User: The target is an Lcl C-terminal domain-containing protein from Nitrospinota, possibly just one domain of it.
Target sequence: MWIKDDSFLHFGHWINWAEAKTYIKNLNKTGFANYFDWKLPTTNELKTLYESGKVNSSQVGREMKIHIDPVFGKNGSGSLWSANENGRYNAFGVVFNTGNIFSANKYSRSRKATRGVRLILRNQ
Starting nanobody: EVQLVESGGGLVQPGRSLTLSCAASGFTIKHLFVGWYRQAPGKQRELVAAIFGSDTNYADSVKGRFTISRDNAKNSIYLQMNSLRPEDTALYYCAAADFILDLEYWGQGTQVTVSS

Computed backbone of the complex, before any changes:
Amino acid sequence: MWIKDDSFLHFGHWINWAEAKTYIKNLNKTGFANYFDWKLPTTNELKTLYESGKVNSSQVGREMKIHIDPVFGKNGSGSLWSANENGRYNAFGVVFNTGNIFSANKYSRSRKATRGVRLILRNQ
Amino acid sequence: EVQLVESGGGLVQPGRSLTLSCAASGFTIKHLFVGWYRQAPGKQRELVAAIFGSDTNYADSVKGRFTISRDNAKNSIYLQMNSLRPEDTALYYCAAADFILDLEYWGQGTQVTVSS
């Protein structure tokens, strides 16, 4: 289960990797949508948001399309941080124009957001 | 000085409406998580409605009856409560959270009592 709007749509600004973790912490602390089990997505989970046959708008411009189902919030980020680290200084994420994994400095805010996810447990 | 101040609570009959107001001072709510929580006697505090960016969320028990809104010019949030039920009786709190600075702000609460 995915949050509808990404962190850019919530804040109106970009975030670094540490701020993405704090964002998830506060989703749980506030009980956002009455859930307390939000997490920062893995790269594999983020790849499931990429659908080459779907088109959504990004905040970068209307000419740049991102391949996230339009059921999700419009004009969001084309780049989302994952939970996966790449060494001491970098973390992984996914870009949604191509579906590719990126690696970026953890302190970079350059066009970076994230989106909370929940695991749905079907068997107690 | 930083405050959230609720108003508009009271005693009402089932099926009636109330509007709660919350005025923020000492900080701007425009980019924050803002919400209404409630706590009935003997129960845990629960999130009733929230605004975060353009996203609005409601507890299942109030969907279709309650509406949250924000007026950024007045730095205020509102809860329109329609078709009130006795189970809506609670102390209602206004809250705001800065998710980046990890700060939260709470009002003192306003009592809503729904009784015949």
Where is the site?

Reply: It spans helices and loops, where target Phe11, Tyr23 and Phe32 offer aromatic surface and Lys25 and Lys29 carry positive charge. Numbering is sequential along each chain, not by antibody convention. Every structure and outcome here is computed rather than measured.

User: Each trial modifies the best nanobody so far, the reference. Are Phe52Trp, Asp55Ile and Ile100Leu together favourable for binding?

Reply: Strongly unfavourable, by prediction. In the reference, CDR2's Phe52 rests against target His10, Phe11, Tyr23 and Phe32, Asp55 lies near target Asp5, and CDR3's Ile100 meets target Phe11, His13 and Glu19. The variant cannot be placed reliably, and no single replacement can be blamed.

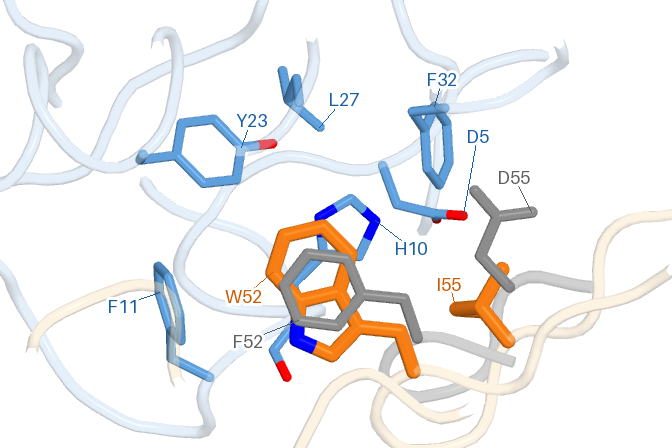
Phe52Trp and Asp55Ile, old side chains gray and new orange, with target residues including Asp5 and Phe32 in blue. Each close-up shows one of several predicted models, with close polar atoms joined by dashes; the description keeps to bonds found in a majority of the models.

User: Do His31Ala, Gly53Tyr and Ile100Val raise binding?

Reply: They don't; predicted binding falls sharply. His31 in CDR1 and Gly53 in CDR2 only graze the target around His10. Tyrosine may not fit where glycine sits, but the variant has no dependable pose to show it.

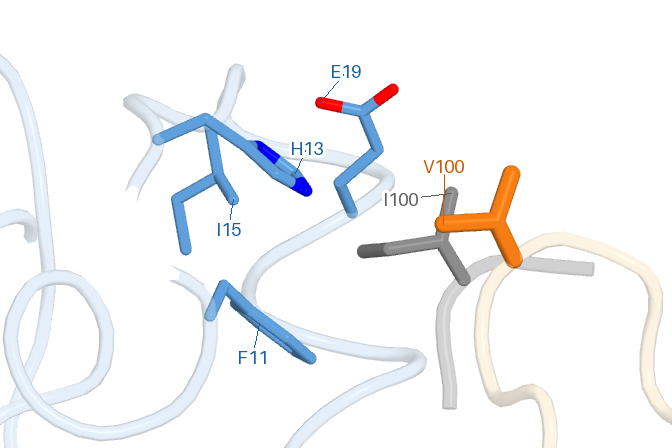
Ile100Val laid onto the reference pose, with target Phe11, Ile15 and Glu19.

User: Does the Ser54Gly variant hold onto the target as well as before?

Reply: Yes, and even better in the prediction, so it becomes the reference. This CDR2 position gives up a hydrogen bond to target Asp5 and just brushes target Leu9. The contacts don't explain the gain; perhaps glycine lets the loop turn more easily.

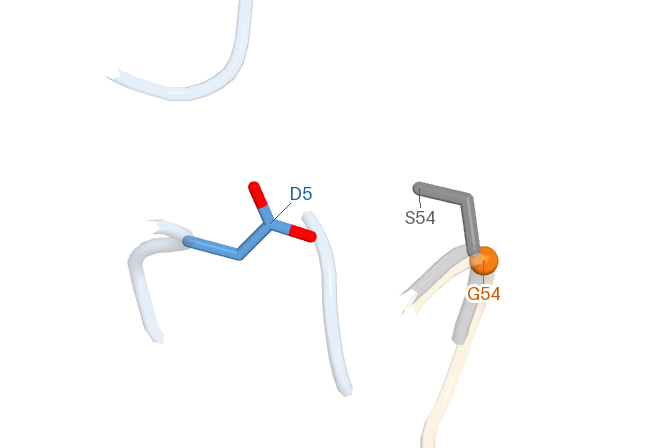
Ser54Gly with target Asp5.

User: Are Phe52Ile, Phe99Thr and Asp102Gln favourable or unfavourable?

Reply: Very unfavourable, as modelled, with no settled pose. In the reference's CDR3, Phe99 lies against target Phe11, Tyr23, Asn26, Leu27 and Thr30, while Asp102 forms salt bridges with target Lys25 and Lys29. Removing two rings and a charge plausibly costs both packing and attraction.

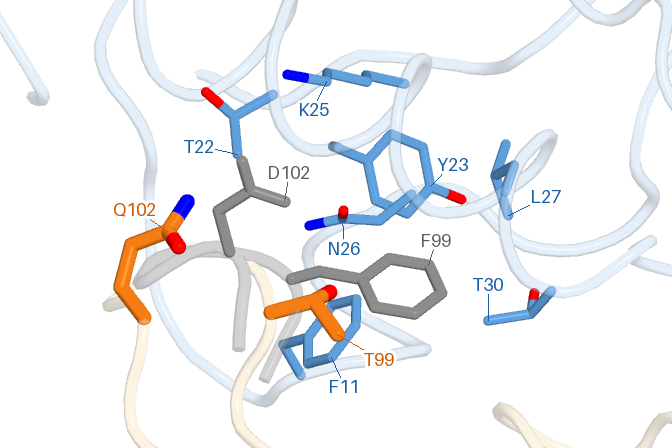
Phe99Thr and Asp102Gln with target Tyr23, Lys25 and Asn26.

User: Say whether Asp55Phe raises binding.

Reply: It doesn't; computed binding drops steeply. Although close to the like-charged target Asp5, Asp55 hydrogen bonds to target His10 in this reference. Phenylalanine cannot keep that bond, which may matter when nothing else changes, but its placement is too uncertain to tell.

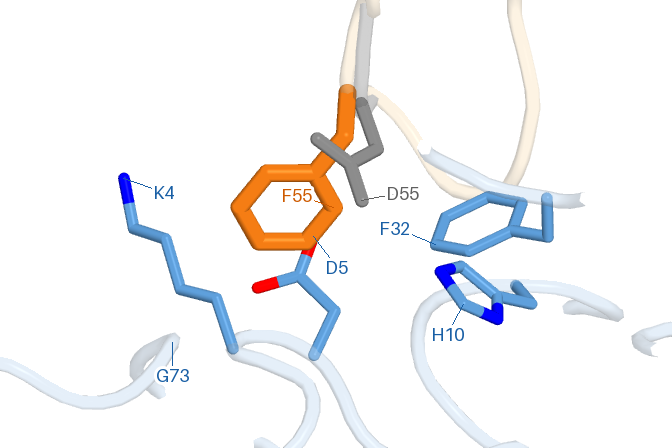
Asp55Phe laid onto the reference pose, with target Asp5, His10 and Phe32.

User: With His31Ile, Gly53Trp and Ala59Asn, does the nanobody hold on as well?

Reply: No, it is predicted to hold far less well, without a clear pose. Isoleucine cannot supply His31's hydrogen bond to the backbone of target Phe11, and tryptophan may crowd position 53. Ala59, in CDR2, has only a glancing contact with target Asn34 to lose.

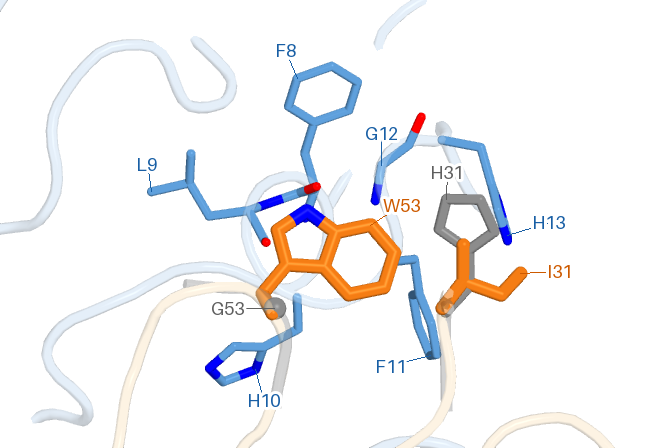
Gly53Trp and His31Ile laid onto the reference pose, with target Leu9, His10 and Phe11.

User: Is combining Phe33Tyr, Phe52Trp and Asp55Leu favourable?

Reply: It is predicted to be highly unfavourable. CDR1's Phe33 sits against target Thr30 and Phe32, sharing the latter with binder Phe52. An added hydroxyl or larger ring might disturb that cluster, though no trustworthy pose emerges to check.

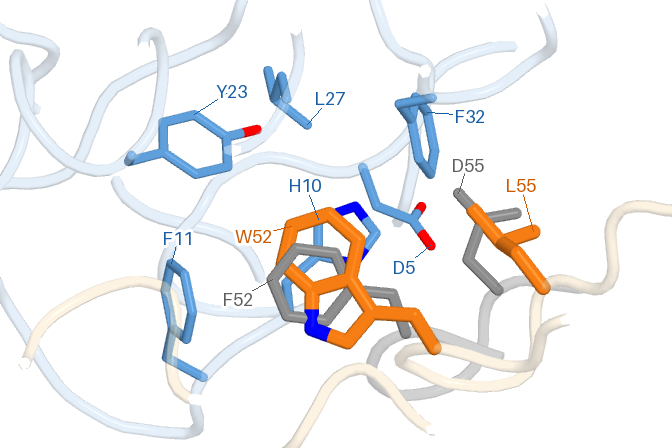
Phe52Trp and Asp55Leu with target Asp5, Tyr23 and Phe32.

User: Do Lys30Ser, Phe52Trp and Glu104Asp improve binding?

Reply: They don't; expected binding is much lower and the pose unresolved. Binder Lys30, in CDR1, has no lasting target contact, whereas CDR3's Glu104 pairs with target Lys29, which the shorter aspartate may struggle to reach. Phe52Trp recurs in these losses, making it suspect without isolating it.

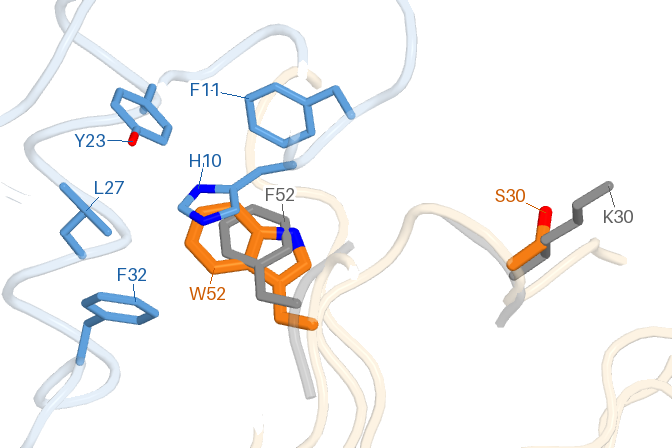
Phe52Trp and Lys30Ser with target His10, Phe11 and Tyr23.

User: Does a variant with Asp55Phe, Asn57Gln and Ala97Phe hold on as well?

Reply: Yes, and better, as modelled; it becomes the reference. Phe55 lies against target Phe32 and Ala33. In CDR2, Asn57 merely rests on target Ala33, while the longer Gln57 hydrogen bonds to target Asn34 and the backbone of Gly31 and Ala33. In CDR3, Phe97 covers target Thr30, which alanine hardly reaches.

Framework Tyr37 loses its hydrogen bond to target Thr30, and Asp102 trades its salt bridge with target Lys29 for contact with Thr22. Since Asp55Phe alone does badly, its companions apparently compensate for it or change its setting.

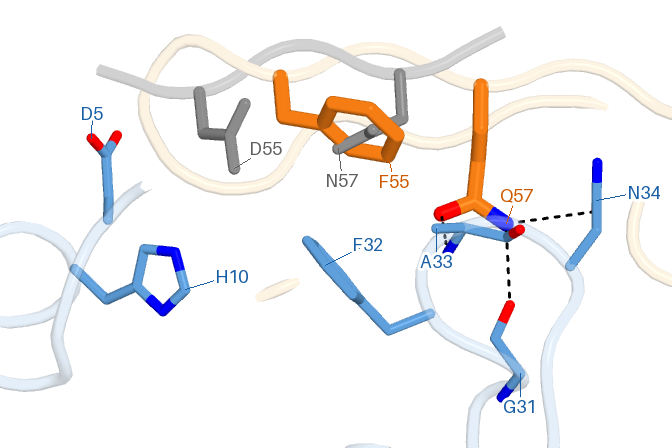
Asn57Gln and Asp55Phe with target Gly31, Phe32, Ala33 and Asn34.

User: State whether His31Ile, Phe52Arg and Ile100Leu are favourable.

Reply: Markedly unfavourable in the prediction, leaving no reliable pose. The reference's His31 bonds to the backbone of target His10 and Phe11, and all three binder positions touch that Phe11. Arginine would put a charge into this aromatic patch, probably a poor match.

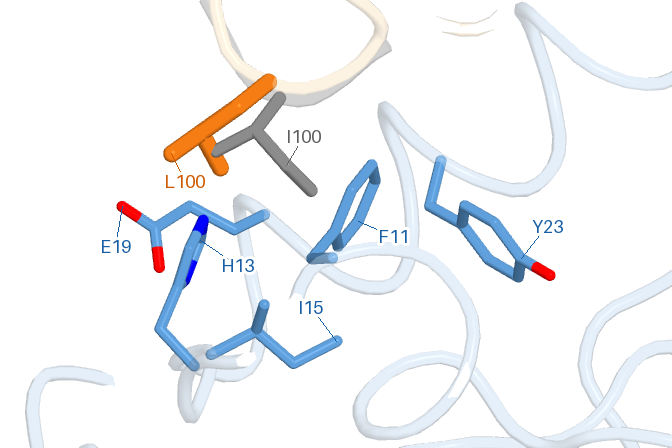
Ile100Leu with target Phe11, Glu19 and Tyr23.

User: Do Thr56Pro, Phe99Leu and Leu101Arg raise binding?

Reply: They do, by prediction, and all three pass into the reference. Leu99 keeps the packing on target Tyr23 and Asn26 and the backbone hydrogen bond to Asn26, but gives up Phe11, Leu27 and Thr30. Ile100 gains target Tyr23, while Asp102 leaves target Thr22. Positions 56 in CDR2 and 101 in CDR3 make no steady contact before or after, so the source of the gain is unclear.

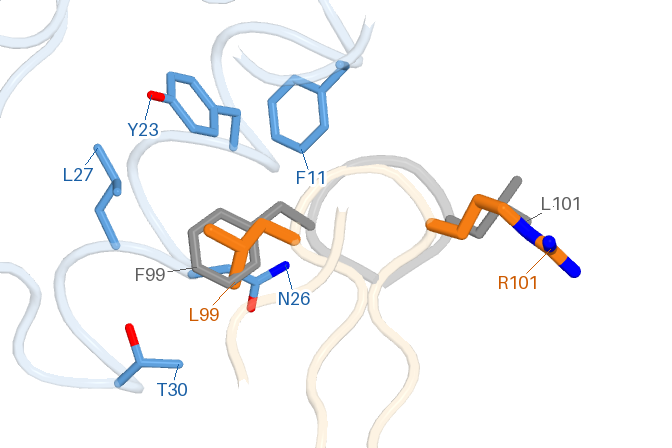
Phe99Leu and Leu101Arg with target Phe11, Tyr23 and Asn26.

User: Is the hold as good with Tyr58Phe, Asp98Met and Glu104Arg?

Reply: No, the computed hold is far weaker. Binder positions 58 and 98 still only skim target Asn34 and Asn26, respectively. Arg104 turns a salt bridge with target Lys29 into a meeting of like charges, the likeliest cause. Gln57 also loses its bond to target Asn34, Ile100 its contact with target Glu19, and Asp102 its bridge to target Lys25.

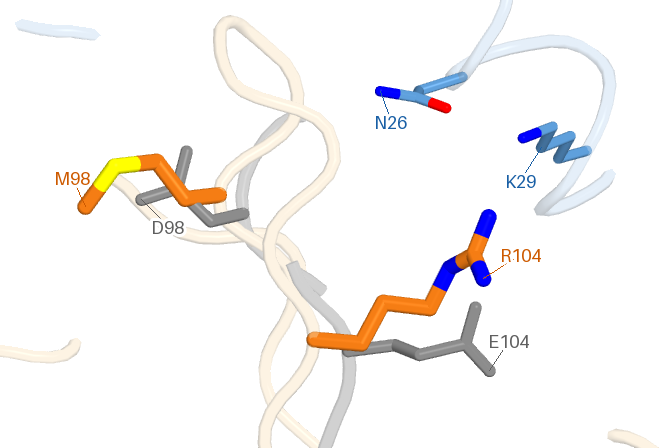
Glu104Arg and Asp98Met with target Asn26 and Lys29.

User: Are Ile100Met, Asp102Glu and Glu104Arg favourable?

Reply: Heavily unfavourable, as predicted, with the pose undetermined. Ile100 sits on target Phe11, Glu19 and Tyr23, and the two acids pair with the target lysines. Charge reversal may again be responsible, though the longer side chains at 100 and 102 could contribute.

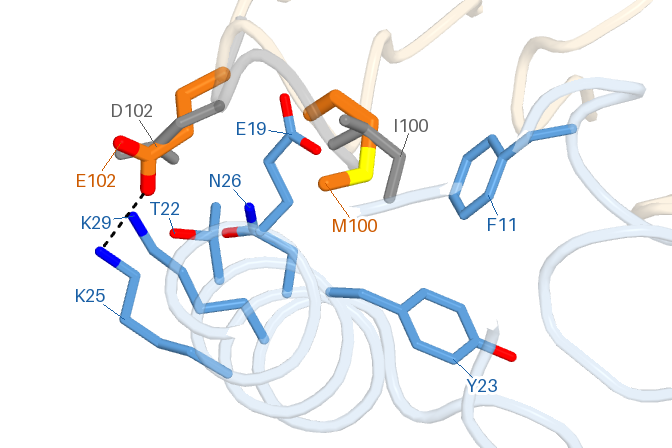
Ile100Met and Asp102Glu with target Phe11, Glu19 and Lys25.

User: Say whether Phe52His, Phe97Thr and Leu99Asn raise binding.

Reply: They don't; modelled binding is far lower, and no convincing pose remains. Each puts a polar group where a hydrophobic one meets the target, around Phe32, Thr30 and Tyr23 respectively. That probably makes these surfaces less rewarding to bury.

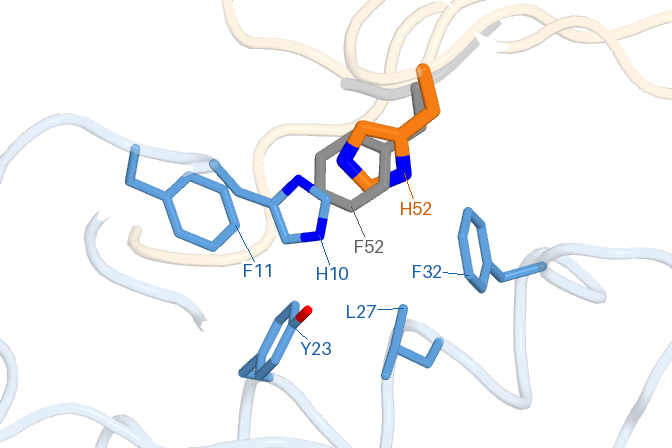
Phe52His laid onto the reference pose, with target Phe11, Tyr23 and Phe32.

User: Does the variant with Phe33His, Gln57Ile and Leu99Trp hold on as well?

Reply: No, it is expected to hold much less well, and its placement is uncertain. Isoleucine cannot make Gln57's side-chain hydrogen bonds, histidine brings polarity beside target Phe32, and tryptophan may be too large against target Tyr23 and Asn26.

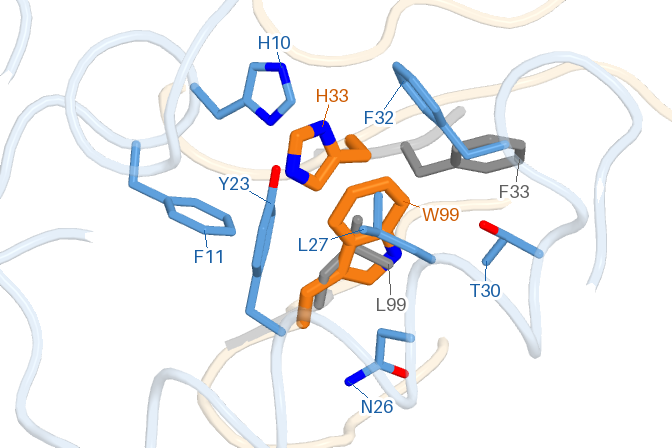
Leu99Trp and Phe33His with target Tyr23, Asn26, Thr30 and Phe32.

User: Is Asp102Arg favourable or unfavourable?

Reply: Strongly unfavourable, by prediction, with no secure pose. Asp102 forms a salt bridge with target Lys25 and a hydrogen bond with Asn26. This replacement stands alone, so the loss belongs to it, presumably because a long, positive side chain suits the neighbouring lysine poorly.

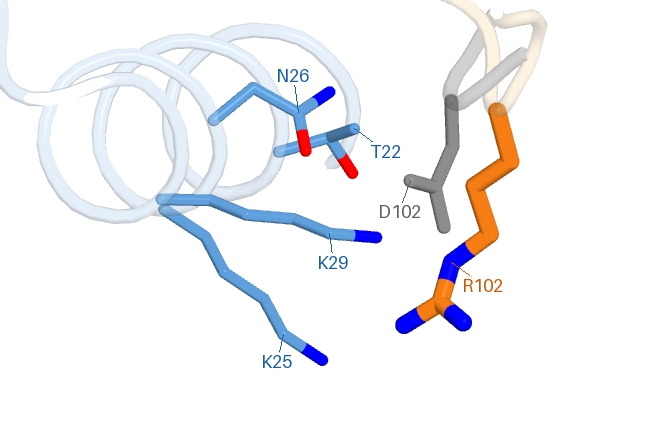
Asp102Arg with target Lys25, Asn26 and Lys29.

User: Does Ile100Val raise binding?

Reply: It doesn't; predicted binding is about flat, and the reference stays. Valine keeps target Phe11 and Glu19 and exchanges Tyr23 for Ile15, while Asp102 regains target Thr22. A smaller branched hydrophobic residue seems to serve about equally well.

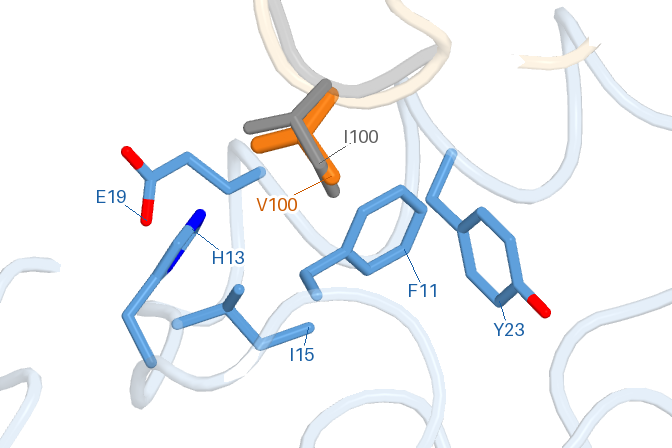
Ile100Val with target Phe11, Ile15, Glu19 and Tyr23.

User: Which design is best overall?

Reply: The one carrying Ser54Gly, Asp55Phe, Thr56Pro, Asn57Gln, Ala97Phe, Phe99Leu and Leu101Arg. It is predicted to bind far better than the start, with a confidently modelled interface.
Final sequence: EVQLVESGGGLVQPGRSLTLSCAASGFTIKHLFVGWYRQAPGKQRELVAAIFGGFPQYADSVKGRFTISRDNAKNSIYLQMNSLRPEDTALYYCAAFDLIRDLEYWGQGTQVTVSS

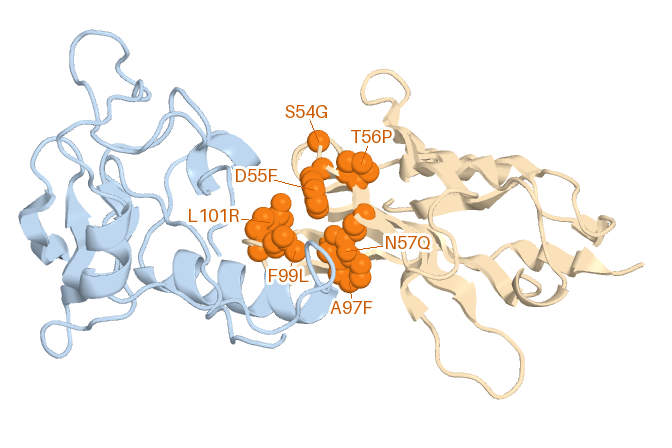
The whole final complex, target pale blue and binder pale orange, with side chains that differ from the start as orange spheres.

User: What does this target want from a binder?

Reply: The predictions favour a hydrophobic centre: binder Phe33, Phe52 and Phe97 over the target's aromatic patch and Thr30, leucine at 99 against target Tyr23, and isoleucine or valine at 100 against target Phe11. Around it, they favour hydrogen bonds from His31 and Gln57 to the target backbone, and the acids Asp102 and Glu104 facing target Lys25 and Lys29. Glycine is preferred to serine at 54.

They argue against positive charge at binder position 102 and probably 104, and against Asp55Phe on its own. Bulk at 53, replacing Phe52 and making the centre polar also look risky, though that evidence comes only from combined replacements.